The target is a BFN domain-containing protein from Chlamydiota, possibly just one domain of it.

Target sequence: MQSELIQLNFDKIMQTRSYTVVILGTAEKRFAVYTDPQIGKTLQMFLTEAERLRPLTHDLIDKIFNGLDISVKQVVINDVQDTIYFARLFLEQNIGEMKHILEIDARPSDCLTLALMNNAPVYCTKEVLEKTIAVEE

Starting nanobody, numbered sequentially along the chain: QVQLVESGGGLVQAGGSLRLSCAASGYTFVLKSMGWYRQAPGKERELVAGIDSFSGSTYYADSVKGRFTISRDNAKNTVYLQMNSLKPEDTAVYYCAATRILSKPPSYWGQGTQVTVSS

Predicted structure:
């Protein structure tokens, strides 16, 4: 069945030597997703629409999607366990006149990157938002 | 990308009120702030009011403080500008603008809506 989905906005990204902090949320509640510094640099490149000399892994993935008529529909952050967030990448593939929906478990950082590249909305479930530790301003 | 559509402009007598609306559509995940600029004939475009997406912090130009109020409906990705006690010098084309995260100048602009205040 259907959990209530809460649409998120990207607030900010902060880099440290050991990890990257991505702040997501709504006007009412924001939370932090931690990822490694290399993924953080990648996210920042896509946020700023920086030109890249060579395609990155996510560019390769996007080219494969385009070649197979796969579109990125949305990302849902659907679970959190001990500060580790889980995400689902929703894809739609057109084969002839049929549409196939794929829901793939993936790291939030990869899902966010693909969402930015494809202008896909990002959500979390109401349950996840309730479980998050709020980030103060 | 992001599209901004303004509405609510028109002709009003001095001392009257108008409420402008700006609906954002498209990829709003990356928007940091939204606001209103205005440009009168022969003058430079000036920032009138702004609101931050997360904090809700507002900004007002000195010339409109106390008369204009900016607000936001997060569910509709819409900002409003309530303009009270209007003066003829408020006559201008009003533009909605939105700023992308990690960007300083506005990234997206609406087409503009005319506000004319008659004496």
């Amino acid at each position: 069945m259907q959990s209530e989905l809460i649409q998120l906005n990207f607030d900010k990204i902060m880099q440290t030597r050991s990890y990257t902090v991505v702040i997501l949320g709504t006007a009412e509640k924001r939370f932090a997703v931690y990822t490694d510094p290399q993924i953080g640099k990648t996210l920042q490149m896509f946020l700023t629409e920086a030109e890249r000399l060579r395609p990155l892994t996510h560019d390769l993935i996007d080219k494969i999607f385009n070649g197979l008529d796969i579109s990125v529909k949305q990302v849902v952050i659907n679970d959190v366990q001990d500060t580790i967030y889980f995400a689902r990448l929703f894809l739609e593939q057109n084969i002839g006149e049929m549409k196939h929906i794929l829901e793939i478990d993936a790291r939030p950082s990869d899902c966010l990157t693909l969402a930015l590249m494809n202008n896909a909305p990002v959500y979390c479930t109401k349950e996840v938002l309730e479980k998050t530790i709020a980030v103060e301003e | 990308q992001v599209q901004l559509v303004e509405s609510g402009g028109g002709l009003v007598q001095a001392g009257g009120s108008l409420r402008l609306s700006c609906a954002a559509s498209g990829y709003t995940f990356v928007l940091k702030s939204m606001g209103w600029y205005r440009q009168a004939p022969g003058k430079e475009r000036e920032l009138v009011a702004g609101i931050d997406s997360f904090s809700g912090s507002t900004y007002y130009a000195d010339s409109v403080k106390g008369r204009f109020t900016i607000s936001r409906d997060n569910a509709k990705n819409t900002v409003y500008l309530q303009m009270n006690s209007l003066k003829p010098e408020d006559t201008a084309v009003y533009y909605c603008a939105a700023t992308r995260i990690l960007s300083k100048p506005p990234s997206y602009w609406g087409q503009g809506t005319q506000v004319t205040v008659s004496s």

All structures and outcomes here are computed predictions, not laboratory measurements.

## Round 1: positions 27, 28, 101 and 102

The binder receives p.Tyr27His and p.Thr28Ile in its CDR1 loop, and p.Ile101Val and p.Leu102Phe in CDR3. Tyr27 hydrogen-bonds to the target backbone at Ala115 and Ala120, and Thr28 bonds through its own backbone to target Asn9. Ile101 touches target Phe10 and Leu47, while Leu102 touches Leu47 and Thr48.

The predicted effect is positive, and this design becomes the incumbent, the best so far and the basis for further substitutions.

His27 keeps the Ala120 bond and lies against target Leu116 and Asn119. Ile28 keeps the Asn9 bond and adds target Gln7. Val101 retains only Phe10, which Phe102 now also reaches, and binder Arg100 gains a bond to the backbone of target Phe46. Extra nonpolar packing may explain the gain, but no single substitution can be credited.

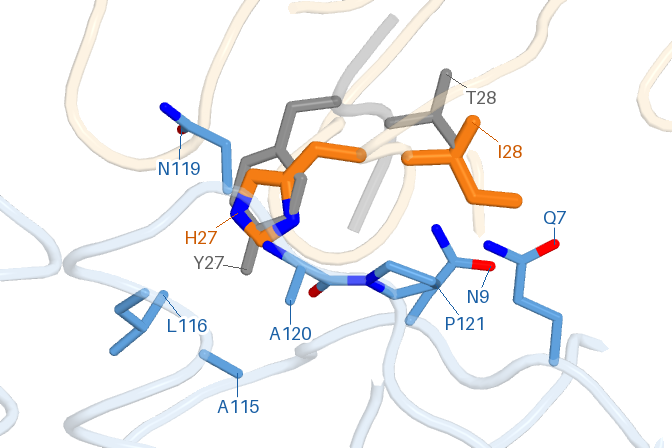
p.Tyr27His and p.Thr28Ile near target Gln7, Asn9, Leu116 and Ala120, with old side chains gray, new ones orange and target residues blue. Only one of the repeated predictions is pictured each time, with dashes for its possible hydrogen bonds; the text follows the consensus of the predictions, so the two can differ.

## Round 2: positions 53 and 100

This round pairs p.Ser53Leu in CDR2 with p.Arg100Ser. Ser53 only grazes target Ala27, while Arg100 bonds to the target backbone at Phe46 and Leu47 and forms a salt bridge with Glu49.

The variant is predicted to bind much more weakly. Neither new residue holds a contact, the binder shifts, and its His27 and Asn74 lose hydrogen bonds. Serine's lack of arginine's reach and charge is a likely cause, though Leu53 may contribute.

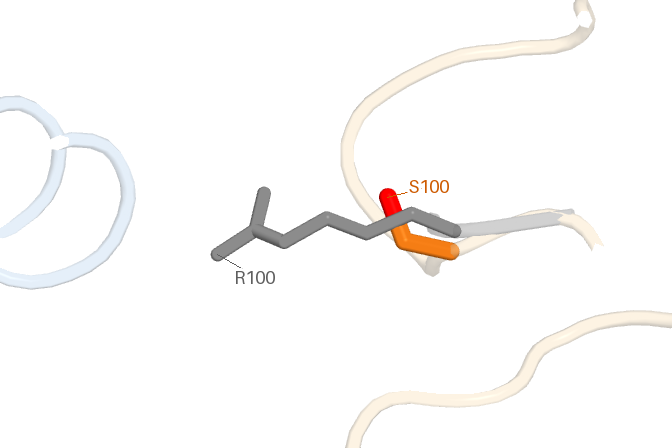
p.Arg100Ser, with the old binder laid onto the new pose.

## Round 3: positions 27, 29, 31 and 54

Here p.His27Phe, p.Phe29Trp, p.Leu31Phe and p.Phe54Arg come together. His27 bonds to target Ala120, and Leu31 brushes target Asn9. Phe29 sits among target Phe10, Leu24, Leu112, Leu116 and Val122, pairing its backbone with that of Phe10. Phe54 covers target Asn9 to Asp11, Gly25, Thr26 and Arg30.

The set is predicted to be very harmful, and no reliable binding arrangement emerges. Tryptophan may overfill the hydrophobic site, but its effect is not isolated.

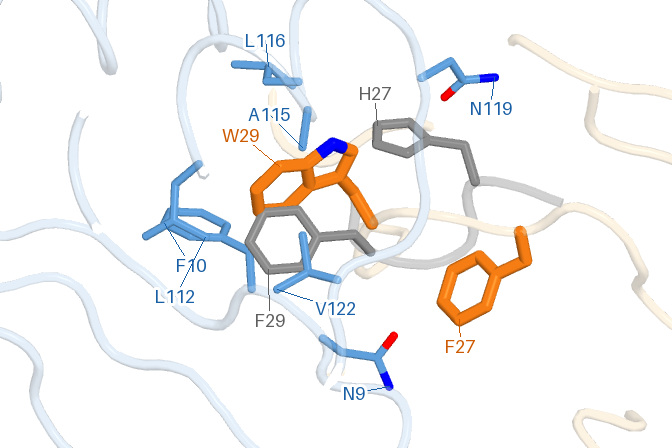
p.Phe29Trp and p.His27Phe with target Phe10, Leu112, Leu116 and Val122.

## Round 4: positions 26 and 100

The substitutions are p.Gly26Glu and p.Arg100Phe. The backbone of Gly26 bonds to target Gln7, and Arg100 engages target Phe46, Leu47 and Glu49.

The predicted effect is strongly negative, leaving the binder's placement uncertain. Phenylalanine cannot supply arginine's hydrogen bonds or salt bridge, and glutamate may strain a loop shaped around glycine.

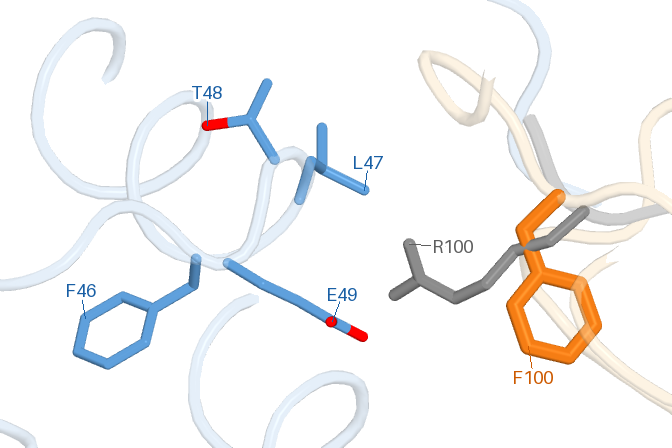
p.Arg100Phe beside target Phe46 to Glu49.

## Round 5: positions 30, 31, 100 and 102

This variant carries p.Val30Ser, p.Leu31Asn, p.Arg100His and p.Phe102Leu. Val30 and Leu31 lightly touch target Leu116 and Asn9, respectively. Arg100 pairs with target Glu49, and Phe102 rests on target Phe10, Leu47 and Thr48.

It is predicted to bind far more weakly, with no dependable pose. Histidine, shorter and mostly neutral, probably replaces arginine poorly, although the other changes may matter too.

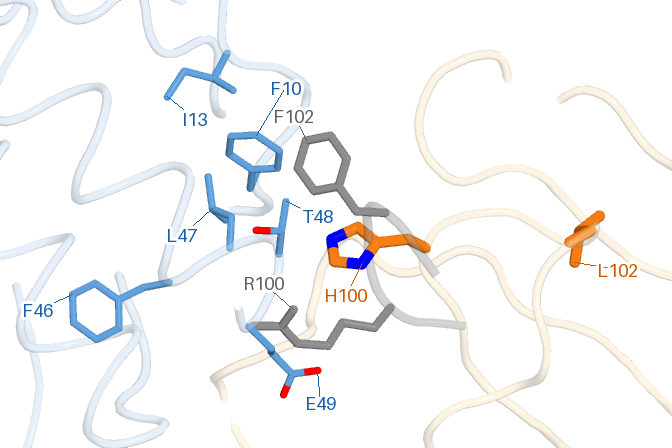
p.Arg100His and p.Phe102Leu laid onto the earlier pose, near target Phe10, Leu47 and Glu49.

## Round 6: position 27

On its own, p.His27Phe replaces the ring that touches target Leu116 and Asn119 and bonds to the Ala120 backbone.

The change is predicted to be very harmful, and the binder can no longer be placed with confidence. Both tyrosine and histidine hydrogen-bond to the target here, which phenylalanine's side chain cannot do, so a ring alone seems insufficient. This substitution could also be enough to explain round 3.

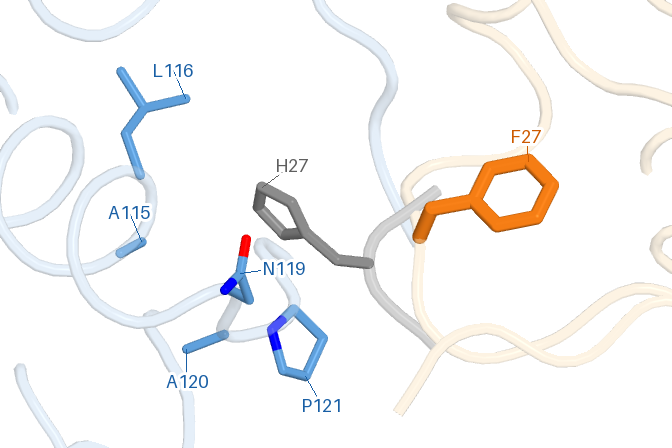
p.His27Phe laid onto the earlier pose, near target Leu116, Asn119 and Ala120.

## Round 7: positions 28, 54, 101 and 105

Next come p.Ile28Thr, p.Phe54Gly, p.Val101Leu and p.Pro105Glu. Ile28 meets target Gln7 and Asn9, Phe54 covers the target strands around Asp11 and Gly25, and Val101 touches target Phe10. Pro105 has no stable partner.

The predicted effect is strongly negative, and no pose is trustworthy. Losing the broad face of Phe54 is a plausible cause, though not a proven one.

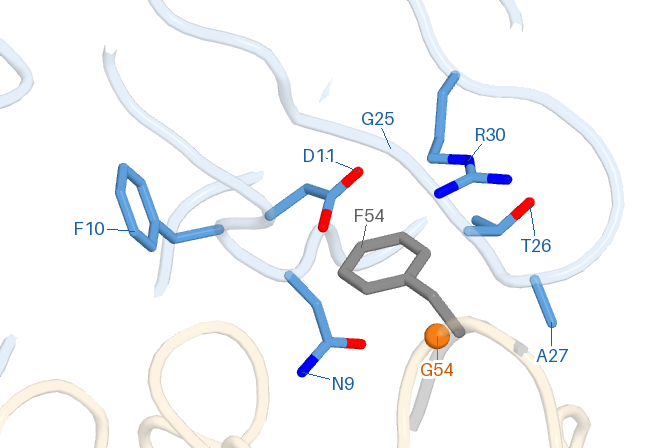
p.Phe54Gly laid onto the earlier pose, near target Asp11, Gly25 and Arg30.

## Round 8: positions 27, 28, 29 and 54

The binder takes p.His27Asn, p.Ile28Leu, p.Phe29Gln and p.Phe54Leu. His27 and Ile28 bond to target Ala120 and Asn9, respectively, and both phenylalanines touch target Phe10.

Together they are predicted to be very harmful. There is no settled pose to inspect, but burying polar glutamine among the target's leucines and valine is probably costly.

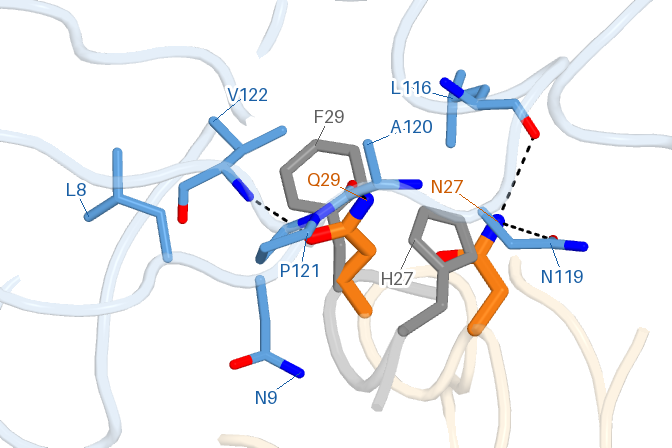
p.Phe29Gln and p.His27Asn with target Leu8, Leu116, Ala120 and Val122.

## Round 9: position 53

The single substitution p.Ser53Thr alters a residue that scarcely reaches target Ala27.

The variant is predicted to bind more tightly and becomes the incumbent. Thr53 rests against target Asn9, and binder His27 adds packing against target Ala120. Threonine keeps the hydroxyl and adds a methyl group, which may fill a small gap that the larger leucine of round 2 does not use.

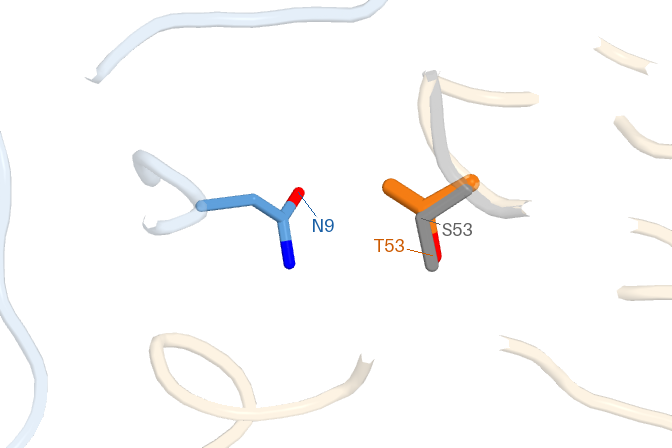
p.Ser53Thr beside target Asn9.

## Round 10: positions 31 and 54

Now p.Leu31Ile accompanies p.Phe54Arg. Leu31 skims target Asn9, while Phe54 spans the target patch that includes Phe10, Asp11 and Arg30.

The predicted effect is negative. Ile31 remains a marginal contact. Arg54 forms salt bridges with target Asp11 and Glu137, but gives up most of the ring's packing and approaches the positive target Arg30. Binder Thr53 also loses Asn9. The new charge pairs apparently fail to repay the repulsion and lost packing.

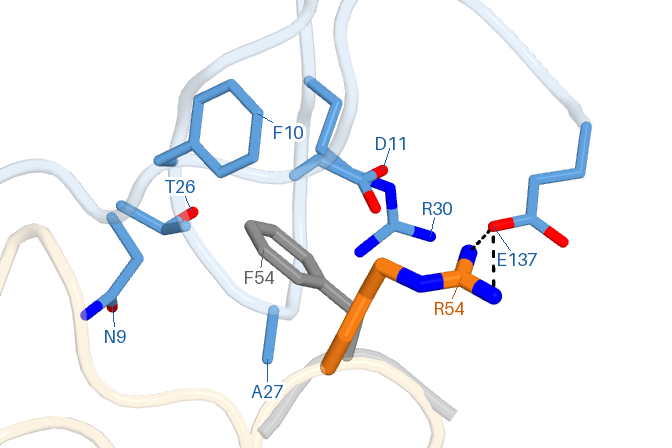
p.Phe54Arg with target Asp11, Arg30 and Glu137.

## Round 11: positions 100 and 101

CDR3 receives p.Arg100Lys and p.Val101Met. Arg100 links target Phe46, Leu47 and Glu49, and Val101 touches target Phe10.

This variant is predicted to bind much more weakly, and its position is unresolved. Lysine keeps the charge but lacks arginine's flat array of hydrogen-bond donors. That loss, crowding by methionine, or both could be responsible.

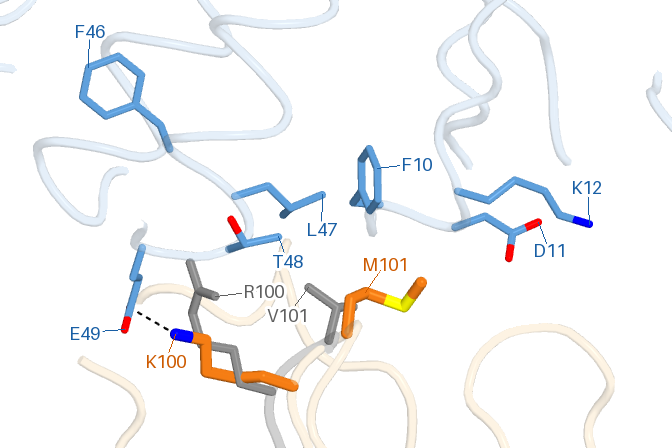
p.Arg100Lys and p.Val101Met near target Phe10, Phe46, Leu47 and Glu49.

## Round 12: positions 31 and 55

The pair is p.Leu31Val and p.Ser55Gln. Leu31 has only a glancing contact with target Asn9, and Ser55 has no lasting one.

The pair is predicted to be helpful, and both substitutions enter the incumbent. The backbone of Val31 now bonds to Asn9, while Gln55 stays free of the target. A smaller side chain may let CDR1 settle closer, but neither change is tested alone.

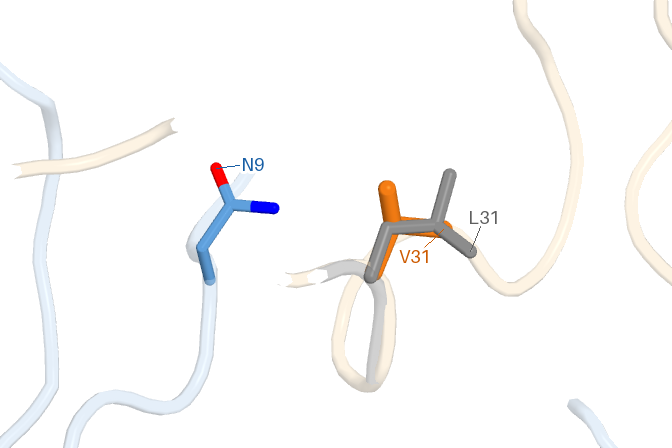
p.Leu31Val beside target Asn9.

## Round 13: position 26

With p.Gly26Ala, a methyl group is added where the binder backbone bonds to target Gln7.

The predicted effect is strongly negative. That bond disappears, and binder His27 leaves target Leu116 and Asn119, loses its Ala120 bond, and meets Gln7, Leu8 and Asn9 instead. Glycine probably permits a backbone shape that aims its neighbor at the original site.

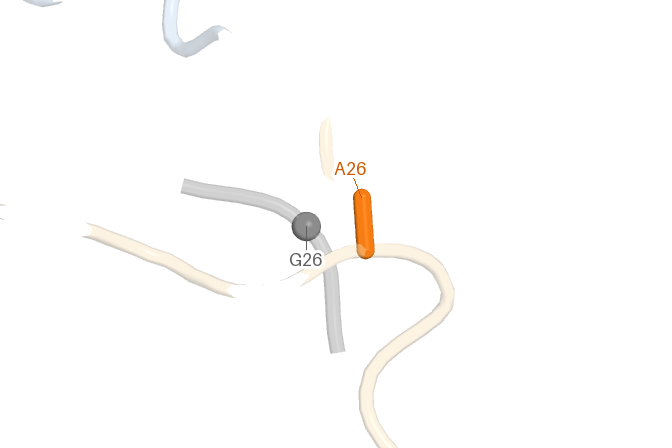
p.Gly26Ala in close-up.

## Round 14: positions 53 and 101

This round combines p.Thr53Leu and p.Val101Trp. Thr53 touches target Asn9, and Val101 touches target Phe10.

The combination is predicted to be very harmful and yields no convincing complex. Both compact, beta-branched residues become bulkier, so crowding at either site is a reasonable guess.

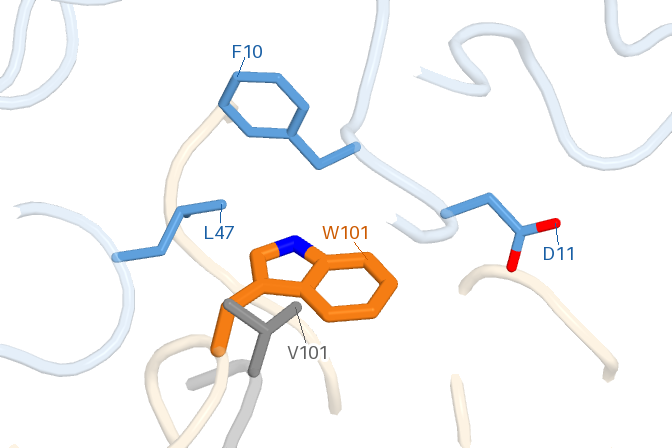
p.Val101Trp with target Phe10, Asp11 and Leu47.

## Round 15: position 26

Here p.Gly26Ser puts a small polar side chain on the residue whose backbone bonds to target Gln7.

The design is predicted to bind far more weakly. Ser26 merely grazes target Asn119. Binder His27 loses target Leu116 and the Ala120 bond, and Ile28 loses target Gln7. A new bond from binder Tyr108 to Asn119 does not compensate. As with alanine, even a small side chain seems to disturb the loop.

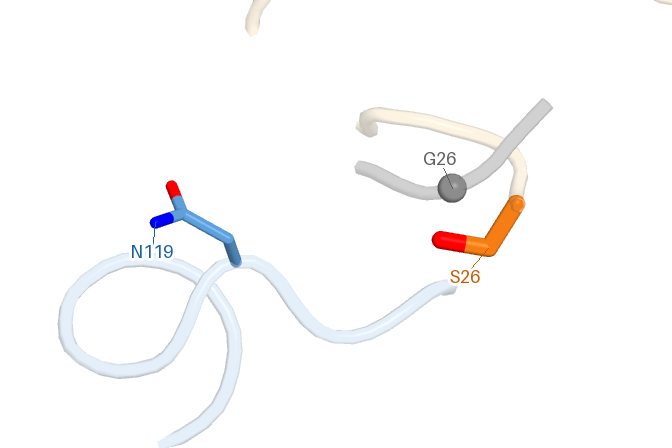
p.Gly26Ser beside target Asn119.

## Round 16: positions 26, 27, 28 and 101

The substitutions are p.Gly26Ser, p.His27Tyr, p.Ile28Val and p.Val101Glu. The old CDR1 residues bond to target Gln7, Ala120 and Asn9, respectively, and Val101 lies against target Phe10.

The predicted effect is strongly negative, with no reliable pose. Ser26 alone may suffice, given round 15, and a charge beside Phe10 could add to the cost.

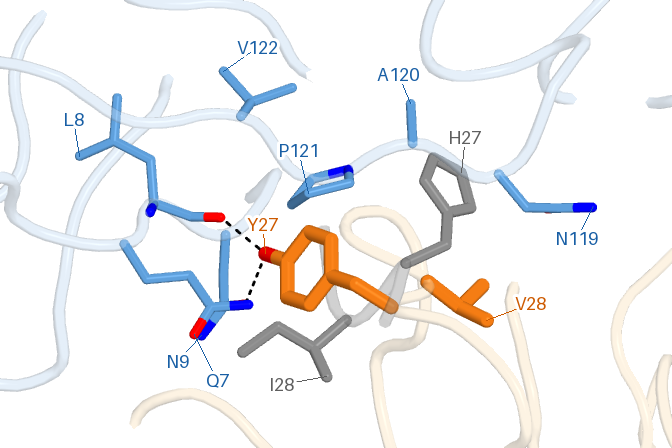
p.His27Tyr and p.Ile28Val near target Gln7, Asn9, Asn119 and Ala120.

## Round 17: position 107

In CDR3, p.Ser107Ala removes a hydroxyl from a residue with no consistent target contact.

The change is predicted to be harmless but brings no clear gain, so the incumbent keeps serine. Ala107 likewise makes no steady contact. The bond from binder Val31 to target Asn9 is lost, which cautions against crediting that bond for round 12.

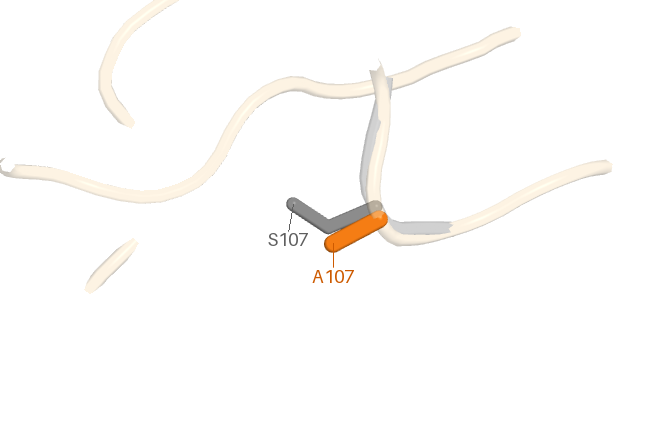
p.Ser107Ala in close-up.

## The resulting design

The best design is the incumbent from round 12, carrying p.Tyr27His, p.Thr28Ile, p.Leu31Val, p.Ser53Thr, p.Ser55Gln, p.Ile101Val and p.Leu102Phe. It is predicted to bind much more tightly than the start, with a confidently modelled interface.

Its sequence: QVQLVESGGGLVQAGGSLRLSCAASGHIFVVKSMGWYRQAPGKERELVAGIDTFQGSTYYADSVKGRFTISRDNAKNTVYLQMNSLKPEDTAVYYCAATRVFSKPPSYWGQGTQVTVSS

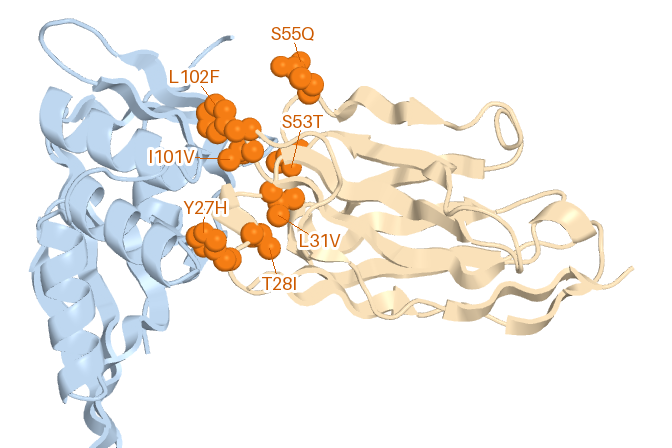
The whole final complex, with the target pale blue, the binder pale orange and side chains that differ from the start as orange spheres.

## What this target wants

In the binder's CDR1, the predictions favor glycine at 26, a ring able to hydrogen-bond at 27, and phenylalanine at 29 among the target's hydrophobic side chains. The loop's backbone should stay placed to bond with target Gln7, Asn9 and Phe10, as it does with Ile28 and Val31.

In CDR2, they favor compact threonine at 53 and a broad aromatic face at 54. In CDR3, they favor arginine at 100 for target Phe46, Leu47 and Glu49, followed by a small nonpolar residue at 101 and phenylalanine at 102, both against target Phe10. Single substitutions support the preferences at 26, 27 and 53, while the rest are inferred from contacts and combined changes.

The predictions argue against adding a side chain at 26, removing the polar group at 27, trading the packing at 54 for salt bridges, replacing Arg100, or putting bulk or charge at 101.